Designing a minibinder for a PHP domain protein

How can a small helical protein grip a surface that is oily in some places and charged in others? Nonpolar side chains gain by escaping water, while buried polar groups need partners to replace the water they lose. The site considered here poses that problem, with leucines, prolines and aromatic rings lying among acidic and basic residues. It belongs to a polymerase/histidinol phosphatase (PHP) N-terminal domain-containing protein from Eubacteriales.

Target sequence: MRPKITRLTPMKPDLHTHTTSSDGLLTPAELVALADKHRVTLLAVTDHDTFDGAAQLLGKPAPMPILQGVELSLRDMPGLHLLGYGRGTDTSLHRKVRALSQMRLGRARQMVEKLNALGYPLDYDEIAREAKGSVGRPHIARAMVSRGYVVDTREAFDRFLADGAPAYVAGERLSMAEALPLMRESGFVPVLAHPMELEKTGALLRHLLGFWQEQGLRGVEVYHPSAGRATPLLDLTARRMGFLVTGGSDFHGDGDRHGMVGCTAPMWARAADDVEKLLQAVEAAEIM

Starting binder: SLKKIEQMTILFQLVRQSGDKEKEKFAEKLEKEYEKAVEKAKKKGEPVDPDEIAKKILKKHYKEIEKFVEEIRNSDNLTEKQQELIEQYEKLMR

In silico complex, binder last:
Amino acid sequence: MRPKITRLTPMKPDLHTHTTSSDGLLTPAELVALADKHRVTLLAVTDHDTFDGAAQLLGKPAPMPILQGVELSLRDMPGLHLLGYGRGTDTSLHRKVRALSQMRLGRARQMVEKLNALGYPLDYDEIAREAKGSVGRPHIARAMVSRGYVVDTREAFDRFLADGAPAYVAGERLSMAEALPLMRESGFVPVLAHPMELEKTGALLRHLLGFWQEQGLRGVEVYHPSAGRATPLLDLTARRMGFLVTGGSDFHGDGDRHGMVGCTAPMWARAADDVEKLLQAVEAAEIM
Amino acid sequence: SLKKIEQMTILFQLVRQSGDKEKEKFAEKLEKEYEKAVEKAKKKGEPVDPDEIAKKILKKHYKEIEKFVEEIRNSDNLTEKQQELIEQYEKLMR
């Protein structure tokens, strides 16, 4: 008779993934199936600036637990991202994220419409075809140069498209100072995403972390492909400062540009303990 | 206040995204100067004032910083992200 042996399956979390609800190439269902194939034991769906990816999975059967998340793009610095983990599904954070998403849709089209109203006709759809993707202010500026409305792109920005100029439409993003209290009031645990993409210098990063901790930052994503050889030092720093420690692949499905789902789990020796602390913090935040 | 720390962080991102090796070496130089200044204050038993350290470094290198930011601003291939970095950098100068 074979004795019953407690299965010693290592915790294999992936708390940072993207779907077609933002810039990932797999649907939420396809992501779950791939995560199961890679034996992920806890999956968080953290699409950029939307809960729509996670919402497709919550309350449905899945081969592993699903943690609701989001990755906010903050306006303090491009590339500054704040992860949020929480169980509520109709919170102030959800409503704010949805409102920001609606404003962000058509930002470039609105700027073109402002230029048209100022007497500088442009065709948004033509600009969008030439951009071969998301239309930004540089595309509009080049279109203005092509039409002879300005001498160069510098003039286009100075007169029309820079922050504060007449055709400018704000890119609607929260600041860190706005996002941290909003997450707290909404029952979400805020975690700084991929800090090594933000700042490589340990001393500068430590100061930023201390400042944001005083504003309510609760965790740091240590186990991320961008940390590389800095992972041990980042781990030590985050723990000494009293942060929750997290990890994730930043999976997008776009070949080798980002990590494969589950890829950070092998190097994350304390994953089981760290995940337990995160889930306890999520439960405590919901009660409040 | 973190105003000068934020400004220095934005400068480093802007320079690194340029892809220009000379500008990247410059960012590394400023990072080392920051780390050295922090360690010097700690060895003296003085309080570390990160924003004042950053302010001194940015002021010391003002001309070269302005040169590099202007070169990026006038690039034919300026991206939306680079434009946002420049705008945020300039807001923090005032």
């Amino acid at each position: 008779m074979r004795p019953k042996i407690t299965r010693l399956t290592p915790m294999k979390p992936d708390l940072h993934t993207h779907t077609t609800s933002s810039d990932g190439l797999l649907t939420p269902a396809e992501l779950v199936a791939l995560a199961d194939k890679h034996r992920v034991t806890l999956l968080a769906v953290t699409d950029h600036d939307t809960f729509d990816g996670a919402a497709q999975l919550l309350g449905k059967p899945a081969p592993m637990p699903i943690l609701q998340g989001v990755e906010l793009s903050l306006r303090d610095m491009p590339g500054l991202h704040l992860l949020g983990y929480g169980r509520g599904t109709d919170t102030s954070l959800h409503r704010k994220v949805r409102a920001l998403s609606q404003m962000r849709l058509g930002r470039a089209r609105q700027m073109v419409e402002k230029l048209n109203a100022l007497g500088y006709p442009l065709d948004y759809d033509e600009i969008a075809r030439e951009a071969k993707g998301s239309v930004g202010r540089p595309h509009i500026a080049r279109a203005m140069v092509s039409r002879g409305y300005v001498v160069d792109t510098r003039e286009a920005f100075d007169r029309f498209l820079a922050d504060g100029a007449p055709a400018y439409v704000a890119g609607e993003r929260l600041s860190m100072a706005e996002a941290l209290p909003l997450m707290r009031e909404s029952g979400f645990v805020p975690v700084l995403a991929h800090p090594m993409e933000l700042e490589k210098t340990g001393a500068l990063l430590r100061h930023l972390l201390g400042f944001w901790q005083e504003q309510g930052l609760r965790g740091v994503e240590v186990y991320h492909p961008s940390a590389g050889r800095a992972t041990p030092l980042l781990d030590l720093t985050a723990r000494r400062m009293g942060f929750l420690v997290t990890g994730g692949s930043d999976f997008h499905g776009d070949g080798d540009r980002h990590g494969m789902v589950g890829c950070t789990a092998p190097m994350w020796a304390r994953a089981a303990d760290d995940v337990e602390k995160l889930l306890q913090a999520v439960e405590a935040a919901e009660i409040m | 206040s973190l105003k000068k720390i934020e400004q220095m962080t934005i400068l480093f991102q802007l320079v690194r995204q340029s892809g220009d090796k000379e500008k990247e070496k410059f960012a590394e130089k400023l990072e080392k100067e920051y780390e050295k200044a922090v360690e010097k204050a700690k060895k003296k038993g003085e309080p570390v004032d990160p924003d004042e350290i950053a302010k001194k470094i940015l002021k010391k290198h003002y001309k070269e910083i302005e040169k590099f930011v202007e070169e990026i601003r006038n690039s034919d291939n300026l991206t939306e992200k680079q434009q946002e970095l420049i705008e945020q950098y300039e807001k923090l100068m005032r």

All structures and binding effects here are computed, not measured, and may be mistaken. Every mutation is in the 94-residue, four-helix binder. Each trial is compared with the baseline, the best design so far.

1. Q: Binder Q13, in helix 1, only grazes target M77, P78 and L198. What does Q13H do?

A: It is predicted to destabilize the complex greatly, and no reliable binding pose emerges. A rigid ring may not fit where flexible glutamine does, though such light contacts explain little.

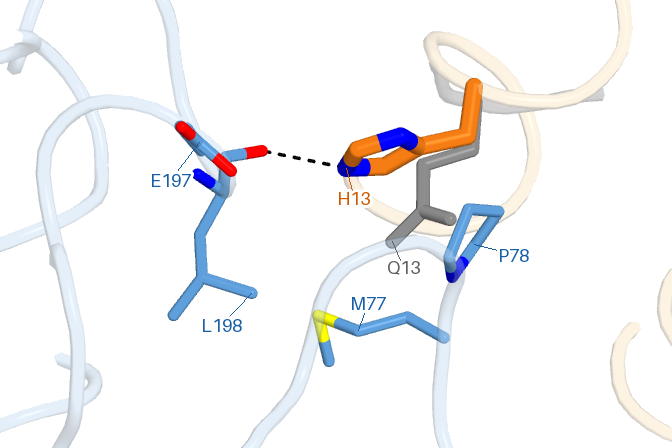
Q13H near target M77, P78, E197 and L198, with the old side chain gray, the new one orange and target residues blue. In every panel, a dashed line is a polar contact in that particular model; the text follows the consensus of the predictions, so the two can differ.

2. Q: Binder R16 brushes target E199 and K200. In helix 4, E80 forms salt bridges with target R107 and R137, while E87 pairs with R137 and hydrogen-bonds to the target's D163 backbone. What follows from R16I, E80Q and E87Y together?

A: Strong destabilization is predicted, with no dependable pose. Removing both acidic partners of target R137 is a plausible cause, but the three mutations cannot be separated.

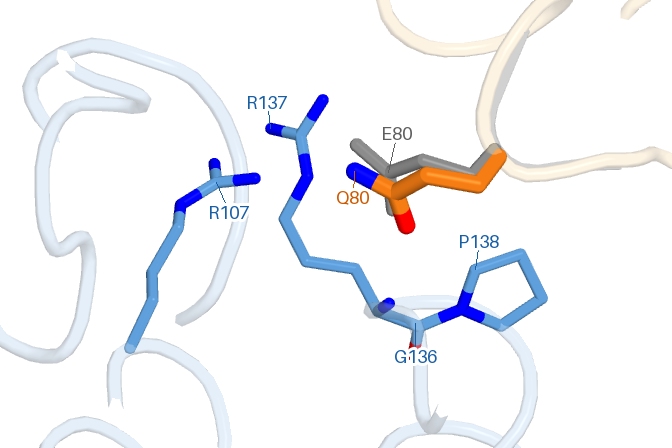
E80Q, overlaid on the baseline's pose, with target R107, G136, R137 and P138.

3. Q: Binder L78, in the loop before helix 4, lies just within reach of target P138. How does L78F fare?

A: The complex is predicted to be much less stable, and the binder finds no convincing placement. The ring might crowd the loop, but the contacts do not settle this.

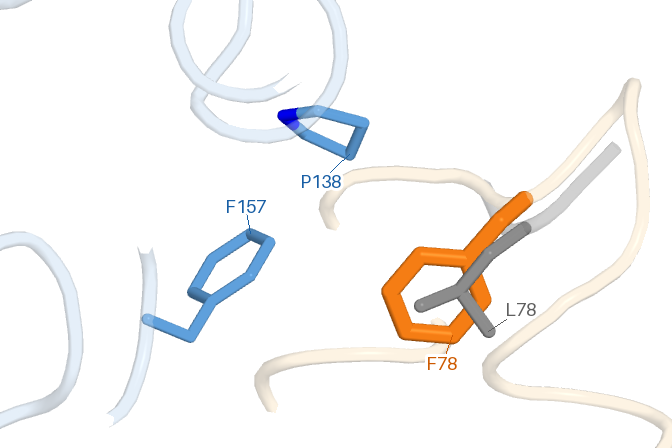
L78F beside target P138 and F157.

4. Q: Binder Q88, in helix 4, rests against target D76. What is the effect of Q88A?

A: It is predicted to stabilize the complex greatly. A88 meets target P78, while binder Q13 gains packing on target L198 and binder E35 a hydrogen bond to the target's A203 backbone. Small, helix-favoring alanine probably lets the binder settle more snugly. This design becomes the baseline.

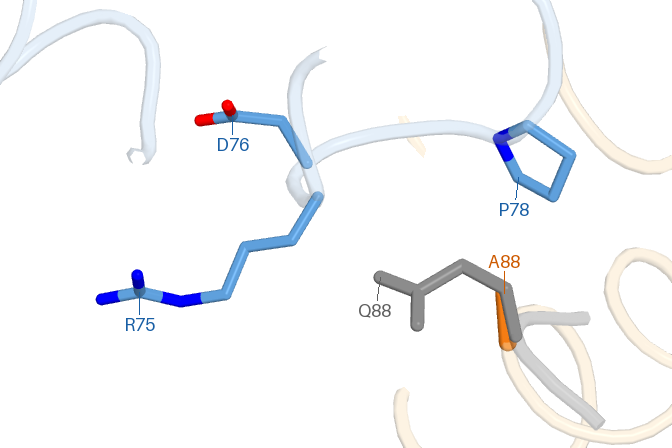
Q88A with target R75, D76 and P78.

5. Q: Binder L85, also in helix 4, leans on target P78. What happens with L85N?

A: The prediction is a less stable complex. N85 still reaches the proline, but binder E84 loses contact with it. A polar amide is probably a poorer cover for this nonpolar ring, and asparagine also suits helices less well.

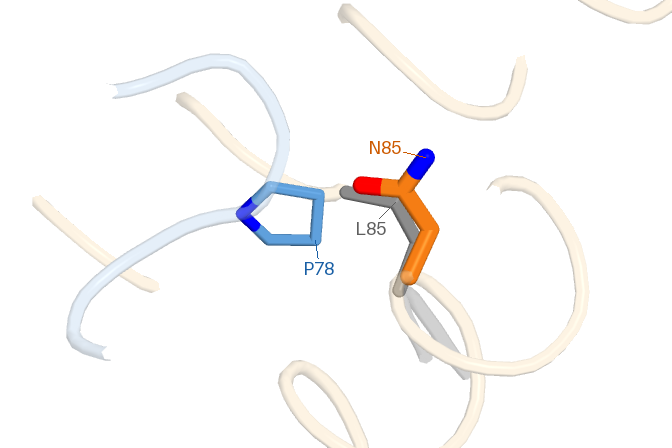
L85N next to target P78.

6. Q: Binder M8, in helix 1, has no lasting contact with the target. Does M8L matter?

A: Predicted stability is essentially unchanged. L8 makes no lasting contact either, so this looks like a conservative swap at the margin of the interface. The baseline keeps M8.

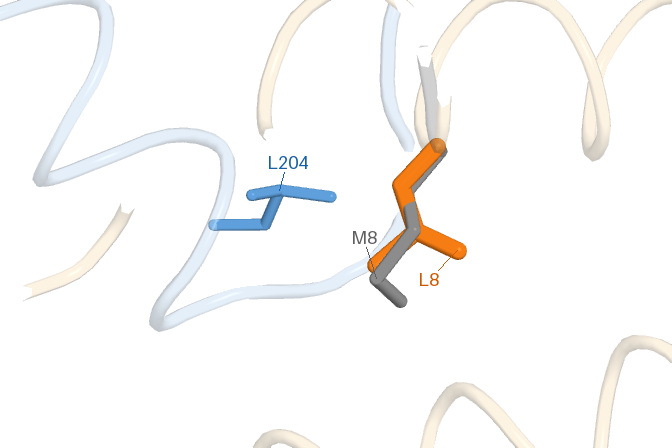
M8L near target L204.

7. Q: Binder Q13 now sits against target L198, binder P50 touches target H207, and binder R73 skims target R154. What comes of combining Q13H, P50S and R73E?

A: Together they are predicted to destabilize the complex severely, leaving no trustworthy pose. Q13H did likewise alone in trial 1 and may suffice here, so little can be concluded about the other two.

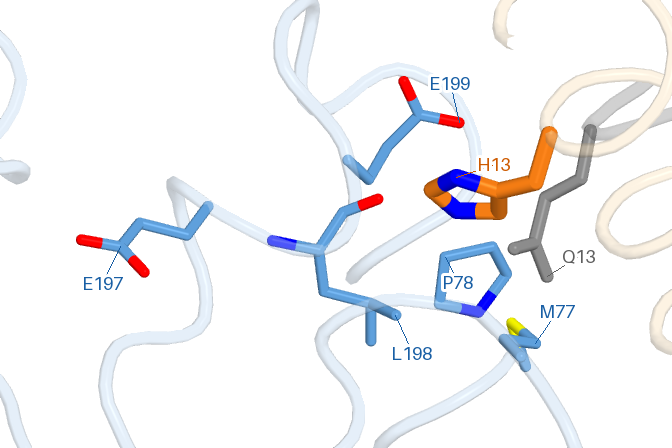
Q13H with target M77, P78, E197, L198 and E199.

8. Q: Binder R16 hydrogen-bonds to the target's L198 backbone. Binder Y34, in helix 2, contacts target A203, L204 and H207, hydrogen-bonding to the histidine, and R73 still skims target R154. What do R16F, Y34F and R73K do together?

A: They leave predicted stability about where it was. F16 has no persistent contact, F34 stays on target L204 and H207, and K73 sits near the like-charged R154. New packing by binder L2 and T9 may offset the lost hydrogen bonds. None of the three is kept.

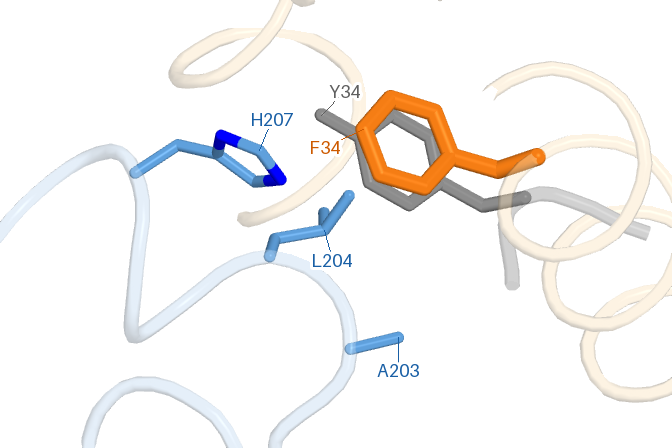
Y34F with target A203, L204 and H207.

9. Q: Y34F alone removes the hydroxyl from the ring that contacts target A203, L204 and H207. What changes?

A: The predicted complex is about as stable as before. F34 loses the hydrogen bond and the A203 contact but still covers L204 and H207, suggesting that packing matters more than the hydroxyl. Y34 stays.

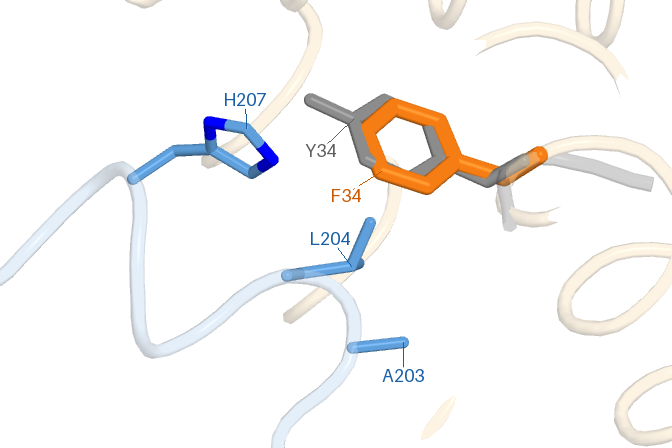
Y34F beside target A203, L204 and H207.

10. Q: Binder L2, just ahead of helix 1, lies against target F211. How does L2Q compare?

A: It is predicted to destabilize the complex. Q2 still touches F211, but binder E35 loses its hold on target A203. The aromatic surface probably prefers a nonpolar partner to an amide.

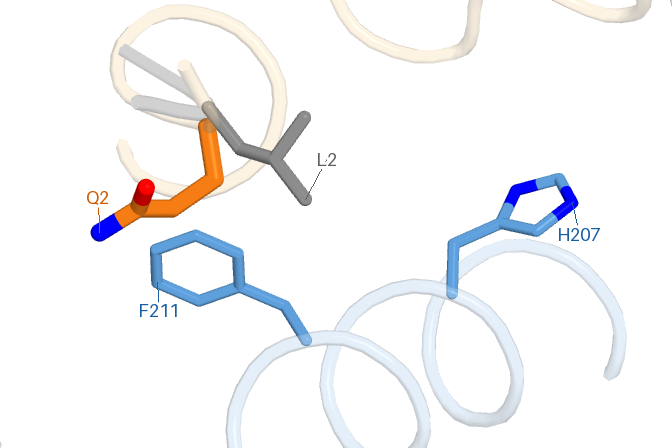
L2Q with target H207 and F211.

11. Q: Binder E6, in helix 1, sits close to target D76, another acid. What does E6M bring?

A: A more stable complex is predicted. M6 packs against target D76 and M77, so the mutation likely both relieves charge repulsion and adds nonpolar contact. It joins Q88A in the baseline.

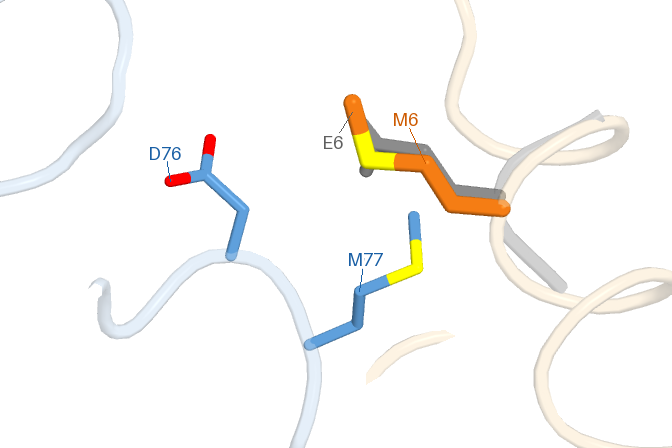
E6M near target D76 and M77.

12. Q: Binder L2 touches target L208 and F211, binder I5 touches target L204 and L208, and K81, in helix 4, has no regular partner. How do L2M, I5V and K81F fare as a set?

A: The set is predicted to stabilize the complex. M2 adds contact with target H207, V5 keeps both leucines, and F81 lies over target P78 and G79. Binder M6 now reaches target F211 and W212, and binder Q13 hydrogen-bonds to the P78 backbone. Broader nonpolar coverage is the likely reason, though no single mutation can take the credit. All three enter the baseline.

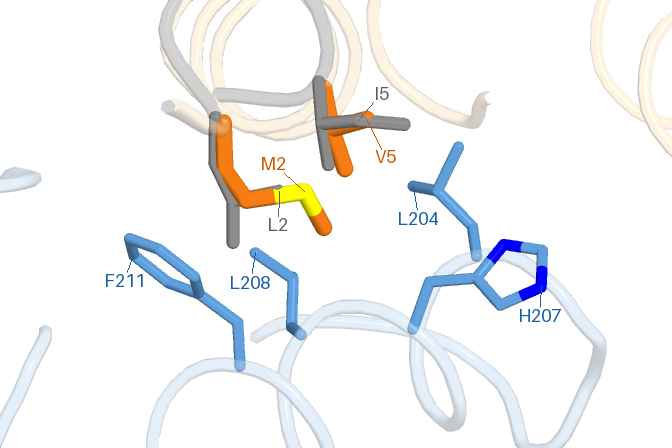
L2M and I5V with target L204, H207, L208 and F211.

13. Q: Binder Y34 still lies on target A203, L204 and H207 and hydrogen-bonds to the histidine. What about Y34Q?

A: Predicted stability falls sharply, and no credible pose remains. Glutamine can form hydrogen bonds, but probably cannot replace the nonpolar surface that tyrosine and phenylalanine share.

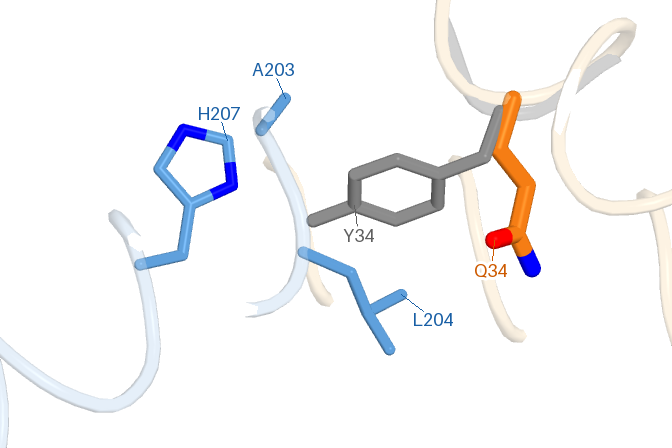
Y34Q, overlaid on the baseline's pose, with target A203, L204 and H207.

14. Q: What if that same tyrosine, facing target A203, L204 and H207, undergoes Y34I?

A: Little change in stability is predicted. I34 contacts only target L204, while binder S1 and V5 pick up contacts with H207. Alongside Y34F and Y34Q, this suggests that the position needs nonpolar bulk but not necessarily a ring. The baseline retains Y34.

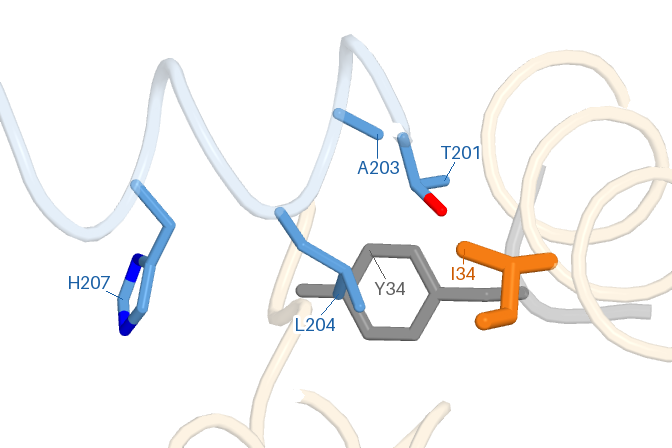
Y34I with target T201, A203, L204 and H207.

15. Q: Binder M8 grazes target L204, and binder F12 packs against target E199 and L204. Binder E80 touches target P138 and holds R137 by a salt bridge and a backbone hydrogen bond. What results from M8Y, F12R and E80D?

A: The combination is predicted to destabilize the complex greatly. Y8 meets target L204, and R12 forms a salt bridge with E199 but leaves L204. The shorter D80 hardly reaches R137, and binder R16 loses its hydrogen bonds to the target backbone. These losses probably outweigh the gains, though the blame cannot be divided. The baseline stands.

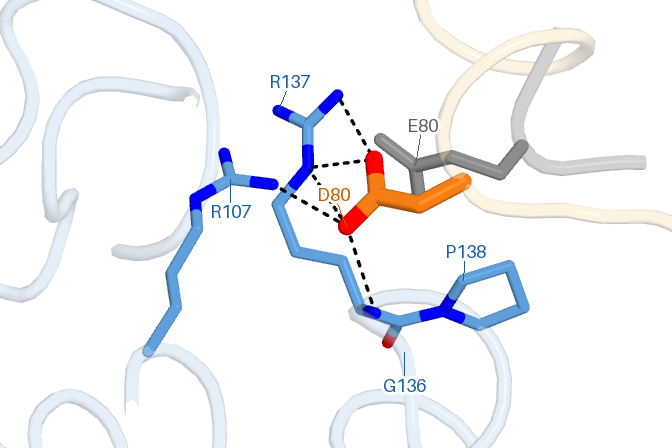
E80D with target R107, G136, R137 and P138.

The best design overall comes from trial 12. It carries L2M, I5V, E6M, K81F and Q88A, and its predicted complex is much more stable than the starting one, with a confidently modelled interface.

Final binder: SMKKVMQMTILFQLVRQSGDKEKEKFAEKLEKEYEKAVEKAKKKGEPVDPDEIAKKILKKHYKEIEKFVEEIRNSDNLTEFQQELIEAYEKLMR

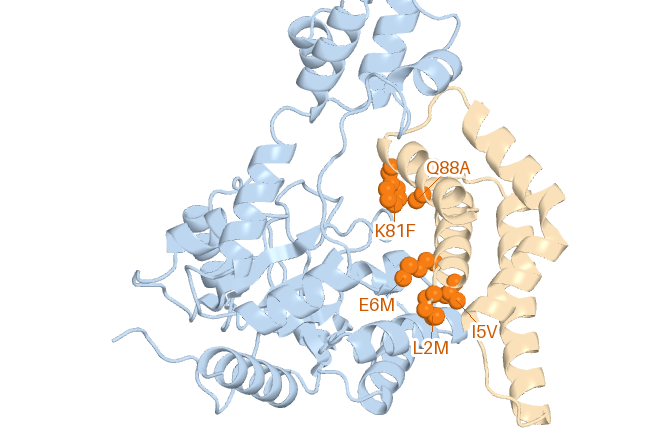
The final complex, with the target pale blue, the binder pale orange and side chains that differ from the start as orange spheres.

What does this target want from a binder? Along target L204, H207, L208, F211 and W212, the predictions favor nonpolar side chains at binder positions 2, 5, 6, 12 and 34, with tyrosine, phenylalanine or isoleucine serving at 34. Around target P78, they favor small alanine at binder position 88, leucine at 85 and, within a combined change, phenylalanine at 81. Binder E80 and E87 pair with target R137 and seem worth keeping, although neither was changed alone.

The predictions argue against an acid at binder position 6, near target D76, and against amides at 2, 34, 85 and 88. Histidine at 13 and phenylalanine at 78 are also best avoided, a reminder that a lightly touching position may still be hard to change.